# Side-chain mutations in a minibinder against a cyanobacterial phycobilisome protein

The site on this phycobilisome protein from Cyanophyceae poses a problem of mixed chemistry. Its largely helical surface interleaves aliphatic and aromatic side chains with amides and charges, so a binder must cover nonpolar patches while accommodating the polar groups beside them. The binder here is a 64-residue minibinder with two helices joined by a loop.

Target sequence: MYAINNQLSQQCIEADGRYLDAVEIRTFEKFAESYQTRLQVYQEVQQNSDALVLGALKKLSRRHPELIRKSGKRCHYDLSSTLRYAALSMLRDDVRFFDETVIIWLDTVLVAHRKYSKCTEAYTFLAEEIAHQLSHDAAHLLQPYMDSVIQLLDSHVK

Starting binder sequence: SEERKKILQEILSEAGKEFLAALYRLLDILRKPDGEKNQKEIVEAIDELIDSQNRVLEVIDKMF

Predicted complex (target, then binder):
Amino acid sequence: MYAINNQLSQQCIEADGRYLDAVEIRTFEKFAESYQTRLQVYQEVQQNSDALVLGALKKLSRRHPELIRKSGKRCHYDLSSTLRYAALSMLRDDVRFFDETVIIWLDTVLVAHRKYSKCTEAYTFLAEEIAHQLSHDAAHLLQPYMDSVIQLLDSHVK
Amino acid sequence: SEERKKILQEILSEAGKEFLAALYRLLDILRKPDGEKNQKEIVEAIDELIDSQNRVLEVIDKMF
Repeated sequence: MYAINNQLSQQCIEADGRYLDAVEIRTFEKFAESYQTRLQVYQEVQQNSDALVLGALKKLSRRHPELIRKSGKRCHYDLSSTLRYAALSMLRDDVRFFDETVIIWLDTVLVAHRKYSKCTEAYTFLAEEIAHQLSHDAAHLLQPYMDSVIQLLDSHVK
Repeated sequence: SEERKKILQEILSEAGKEFLAALYRLLDILRKPDGEKNQKEIVEAIDELIDSQNRVLEVIDKMF
């Protein structure tokens, strides 16, 4: 488990055995240049995560009050866990890490519970809270990860 | 608590600075002409990068 992504981790291993070319070095430079912004966004998410998840759950409870009464703790855990790993994956700039940790886990859980359409609404509300409550940089950087979750959930509806 | 979150944010900022410094140190070595690169310097810079990223991950693990 590394703070840098899998591509850069592999380049560190290869730098031990060969010279990196200009393109490979530029990949390191881009990761370094964006790191401070990604760290600030991570910290912004950590500071606001409870409020974001509760905001999404309030919207969900207006549409599905029985779901929240029956499964509210589970919904809170799932949204919080997904948000945590989305923020970590964004900090690492590593979609593969997100796919291997969160997408696989979420798909397994949802197959077991068969609640895909209500889950799609929940994560759509969470993405809305991110876009409305957080900075523009946070909304922009987190969007690919939230889109991956929503696309997974949509693929199982119908 | 709010105090715990604030302290962890400050620690994370410091760990992030150390990681970024280690990353730029590695970049400085990697940018050298091939004949000027020192394998010992590369290994030492990679070790420092790994150590600093582990400190970032330790703080992150405590935040949630």

All structures and changes in binding come from prediction, and none has been measured. Each mutant is built on, and compared with, the reference, meaning the best design up to that point. Mutations always refer to the binder.

## 1. D34K

From what the model says, D34K likely has no effect on binding, and it is not kept. This loop residue rests against target Y19 and hydrogen-bonds to it through the backbone. Lysine does both as aspartate does, which suggests that charge matters little here.

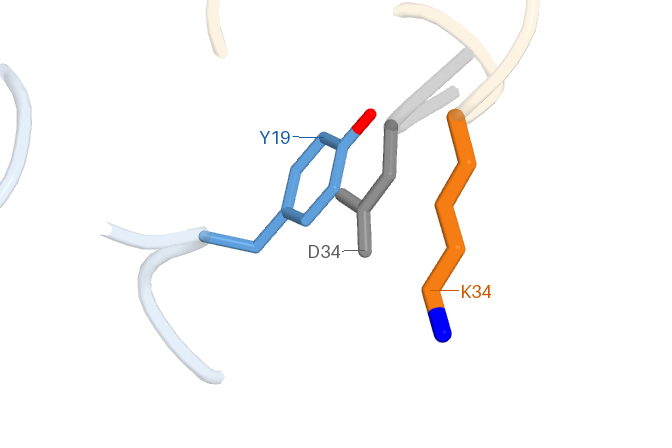
D34K beside target Y19, with the old side chain gray, the new one orange and target residues blue, as in all close-ups. The close-ups each come from a single predicted structure, whose polar contacts are dashed; a bond that most other predictions lack is treated as absent in the text.

## 2. Q9N, S13T and L27I

Against the target, the Q9N/S13T/L27I mutant is predicted to perform better than the reference, and it takes that role. All three positions lie in helix 1. The shorter N9 retains a backbone hydrogen bond to target Q43 but gives up glutamine's other contacts with target Q43, Q46 and Q47. T13 preserves serine's hydrogen bond to target Q43, and I27 lies against target F28 and E29 as leucine does. These contacts do not explain the gain, and no single mutation can be credited.

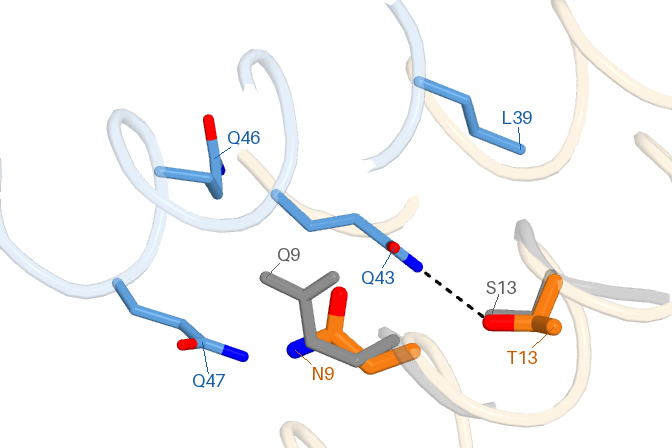
Q9N and S13T with target L39, Q43, Q46 and Q47.

## 3. L23W, Y24H and L30I

According to the prediction, L23W, Y24H and L30I together make the binder far worse at holding the target, and they are discarded. In the reference, these helix 1 residues cover a nonpolar strip: L23 meets target F31 and A32, Y24 meets target A32, and L30 meets target L20, I25 and F28. The mutant cannot be placed reliably on the target. Tryptophan may be too bulky, but its effect cannot be separated from the others.

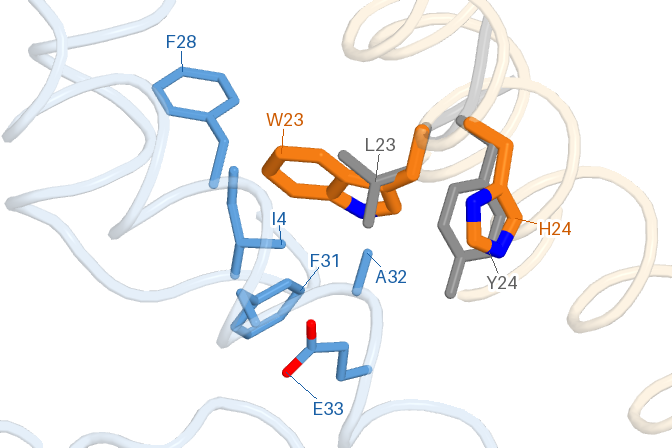
L23W and Y24H with target I4, F28, F31, A32 and E33.

## 4. K5Q

The computed outcome for K5Q is flat for binding, so the reference stands. Near the start of helix 1, lysine only grazes target Q46, whereas glutamine hydrogen-bonds to it. A bond at the edge of the interface may do little more than replace one to water.

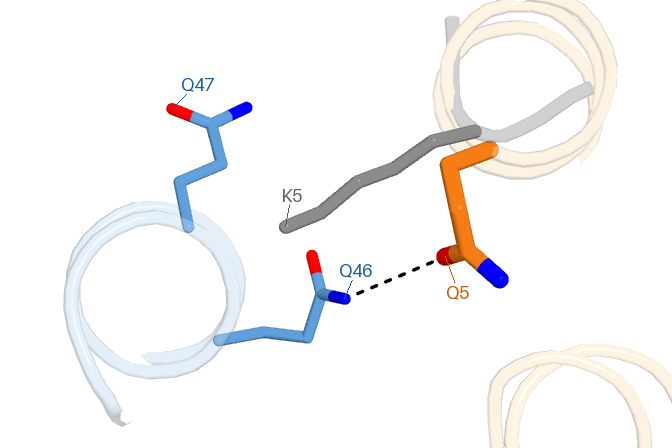
K5Q with target Q46 and Q47.

## 5. V43S

When V43S is modeled, the stability of the complex is essentially unaffected, and valine stays. This helix 2 valine hardly reaches target D16, while the serine hydroxyl forms a hydrogen bond with it. Removing water from both polar groups may cancel the benefit.

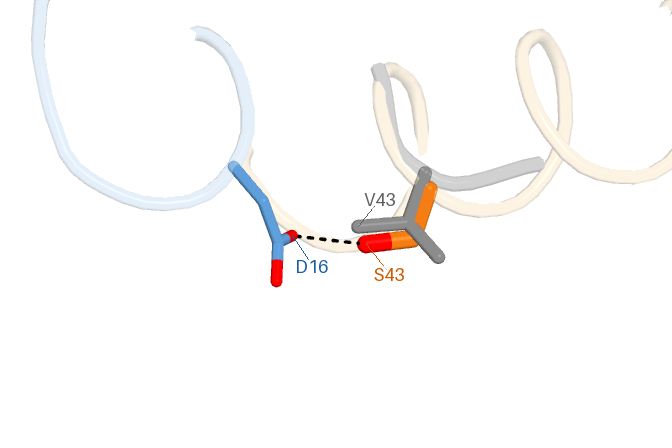
V43S beside target D16.

## 6. L23F, Y24I and L49M

The model suggests that L23F, Y24I and L49M together leave binding about the same, and none is retained. F23 adds target I4 and F28 to leucine's contacts with target F31 and A32, while I24 largely loses tyrosine's contact with target A32. In helix 2, M49 settles against target I4, which leucine only brushes. Gains and losses may offset each other, but position 23 can evidently house an aromatic ring in this combination.

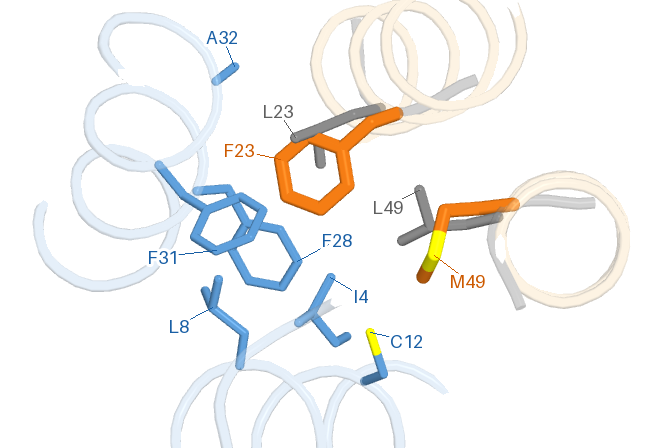
L23F and L49M with target I4, L8, C12, F28, F31 and A32.

## 7. I60T

The I60T mutant is predicted to bind better than the reference and replaces it. Late in helix 2, threonine lies against target Y42 just as isoleucine does. The new contacts arise nearby: binder L57 meets target R92, binder D61 makes a backbone hydrogen bond to target R84, and binder F64 reaches target V45. The smaller, still branched side chain may let this end of the binder sit closer.

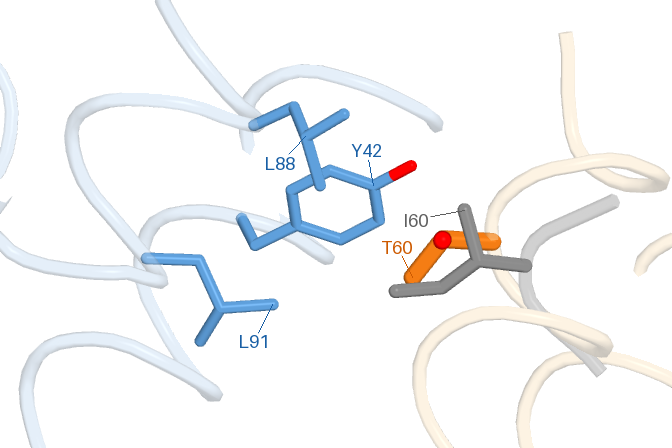
I60T with target Y42, L88 and L91.

## 8. I27H

According to the prediction, I27H makes the binder much worse at holding the target, so it is dropped. Histidine keeps isoleucine's contacts with target F28 and E29 and adds target I25, while binder L57 loses target R92. A flat, polar imidazole probably suits this largely nonpolar patch less well than an aliphatic chain, despite touching more of it.

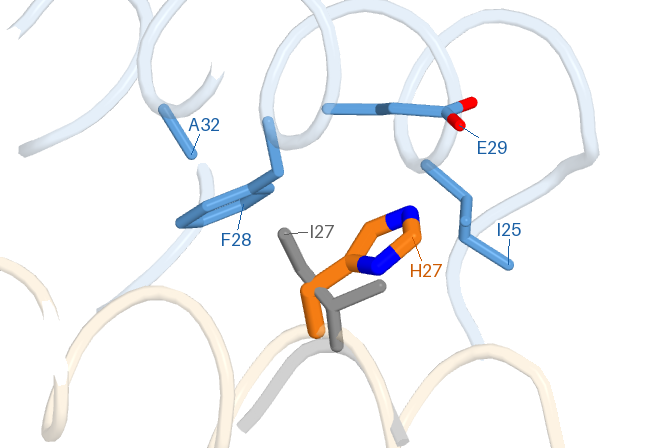
I27H with target I25, F28, E29 and A32.

## 9. L20F

Computed against the reference, L20F is strongly negative for binding and is rejected. In the middle of helix 1, leucine fits against target A32 and Y35. Phenylalanine loses both and meets target Q36 instead. The rigid ring seems not to fit leucine's space, trading nonpolar partners for an amide.

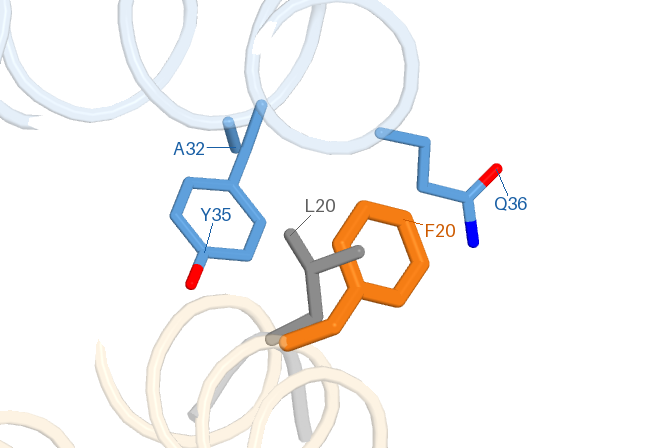
L20F with target A32, Y35 and Q36.

## 10. D34P

When D34P is modeled, the complex is about as stable as before, and the reference is unchanged. Proline retains both the packing and the backbone hydrogen bond with target Y19. Aspartate, lysine and proline all behave alike, so this contact probably depends mainly on the path of the loop.

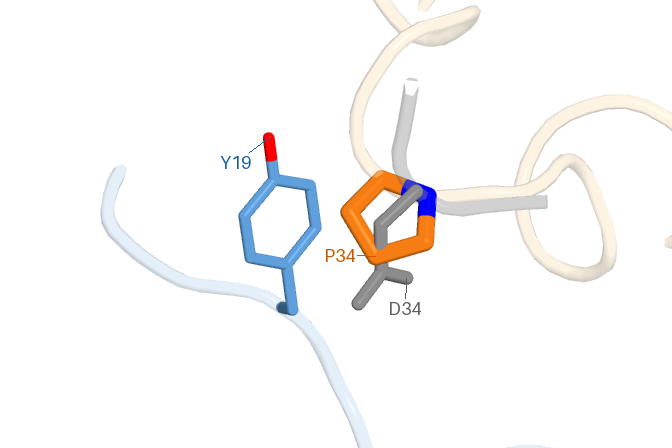
D34P beside target Y19.

## 11. L20S, R31S and V56F

From what the model says, L20S, R31S and V56F together likely diminish binding sharply, and the set is abandoned. S20 gives up leucine's packing against target A32 and Y35, and S31 loses arginine's salt bridge to target E29. In helix 2, where valine only skims target Y35 and L91, F56 presses against both, along with target A3 and L39. The helix 1 losses may outweigh this addition, or the ring may crowd the interface.

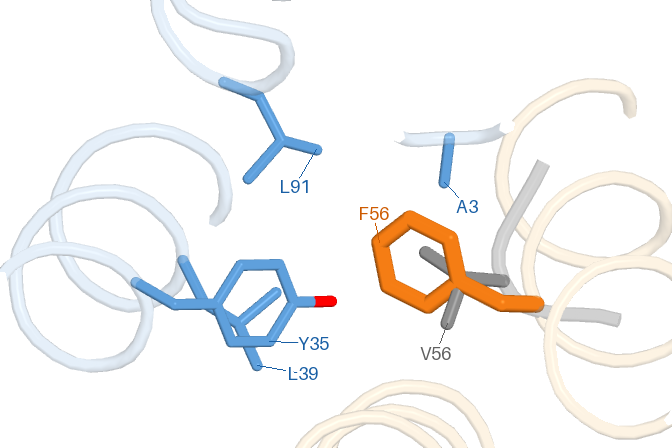
V56F with target A3, Y35, L39 and L91.

## 12. Q53D

Against the target, the Q53D mutant is predicted to outperform the reference, and it is carried forward. In helix 2, glutamine simply lies against target A3 and I4. Aspartate stays against target I4, hydrogen-bonds to its backbone and forms a salt bridge with target R92, while binder I50 takes up the contact with target A3. The gain plausibly comes from a short carboxylate satisfying both a backbone donor and a positive charge.

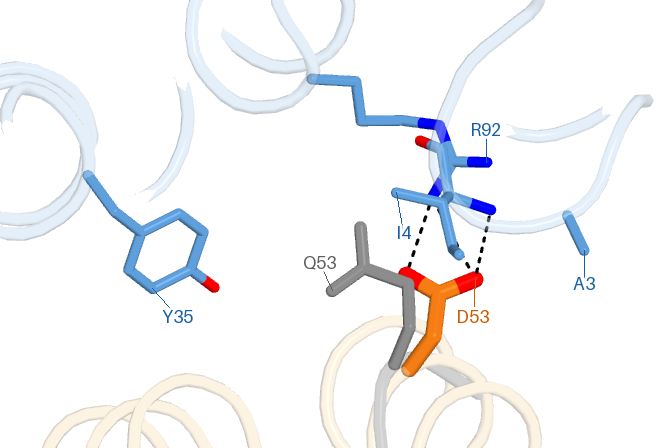
Q53D with target A3, I4, Y35 and R92.

## 13. I27A

According to the prediction, I27A makes the binder worse at holding the target, so isoleucine remains. Alanine loses the packing against target F28 and only brushes target I25 and E29. Taken with I27H, this suggests that the position needs both bulk and aliphatic character.

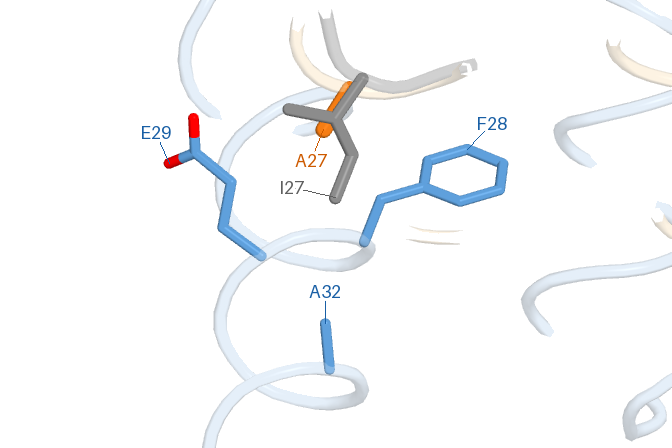
I27A with target F28, E29 and A32.

## 14. T13N

Relative to the reference, T13N is computed to be neutral for binding and is not adopted. Asparagine hydrogen-bonds to target Q43, as threonine and the original serine do. Several small polar side chains can apparently fill this role.

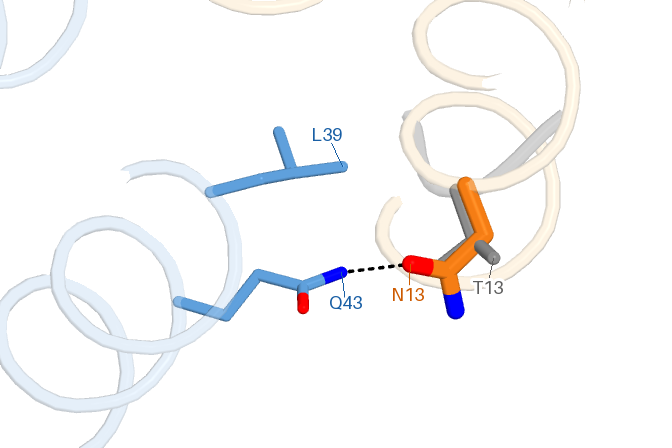
T13N with target L39 and Q43.

## 15. L26F

When L26F is modeled, the complex is neither stabilized nor destabilized appreciably, and leucine is kept. In helix 1, phenylalanine preserves leucine's contact with target F28 and extends to target C12. There seems to be room for the ring, though the added contact brings no predicted advantage.

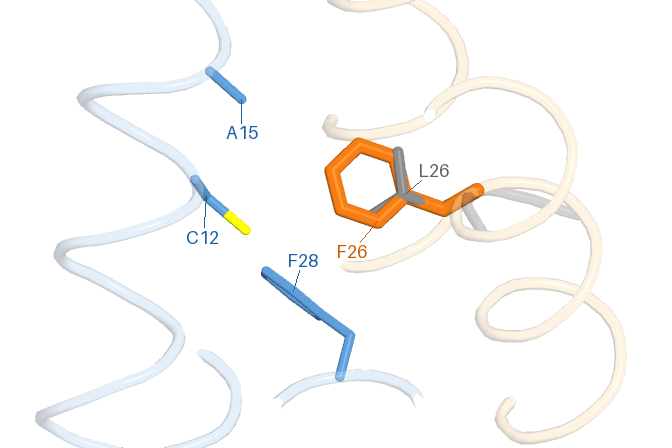
L26F with target C12, A15 and F28.

## 16. L12F, L30K and V43I

The model indicates that L12F, L30K and V43I together likely weaken binding greatly, and they are not kept. F12 retains leucine's contacts with target L39, Y42 and Q43 and adds target L91. K30 leaves target I25 and F28 for target L20, and I43 loses valine's faint contact with target D16. Placing a charge at a nonpolar patch is a plausible cause, although crowding by F12 cannot be excluded.

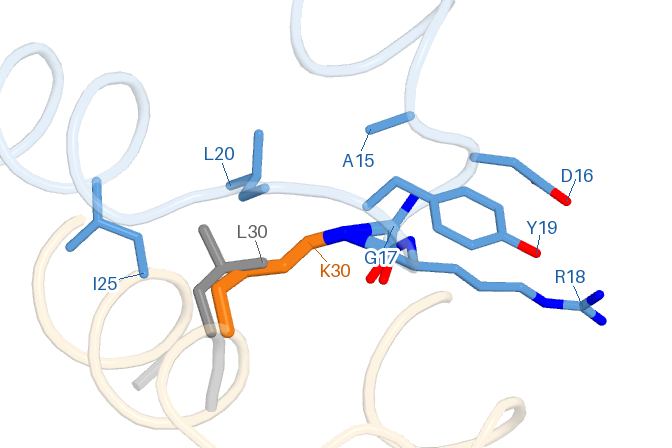
L30K with target A15, D16, G17, R18, Y19, L20 and I25.

## Final design and what the target favors

The best design overall is mutant 12, which carries Q9N, S13T, L27I, Q53D and I60T. It is predicted to bind far better than the starting design, with a confidently modeled interface.

Final binder sequence: SEERKKILNEILTEAGKEFLAALYRLIDILRKPDGEKNQKEIVEAIDELIDSDNRVLEVTDKMF

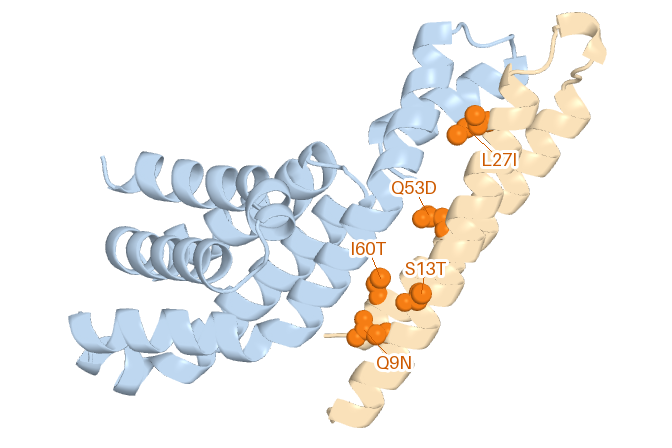
The final complex, with the target pale blue, the binder pale orange and the side chains that differ from the start as orange spheres.

The predictions favor a nonpolar face on helix 1, where binder L12, F19, L20, L23, L26, I27 and L30 cover target I25, F28, F31, A32, Y35, L39 and Y42. Position 20 does best with leucine, and position 27 with a sizable aliphatic chain. Polar residues flank this face, with binder N9 and T13 bonding to target Q43 and binder R31 pairing with target E29.

On helix 2, the predictions favor aspartate at 53, between the target's I4 backbone and R92, and threonine at 60, against target Y42. Binder positions 5, 13, 26, 34 and 43 tolerate the single substitutions tried, without gain.

The predictions argue against phenylalanine at 20 and histidine or alanine at 27. Tryptophan at 23, lysine at 30 and serine at 20 or 31 also warrant caution, although each appears only alongside other mutations. Matching a side chain's shape and polarity to its patch appears to matter more than adding contacts.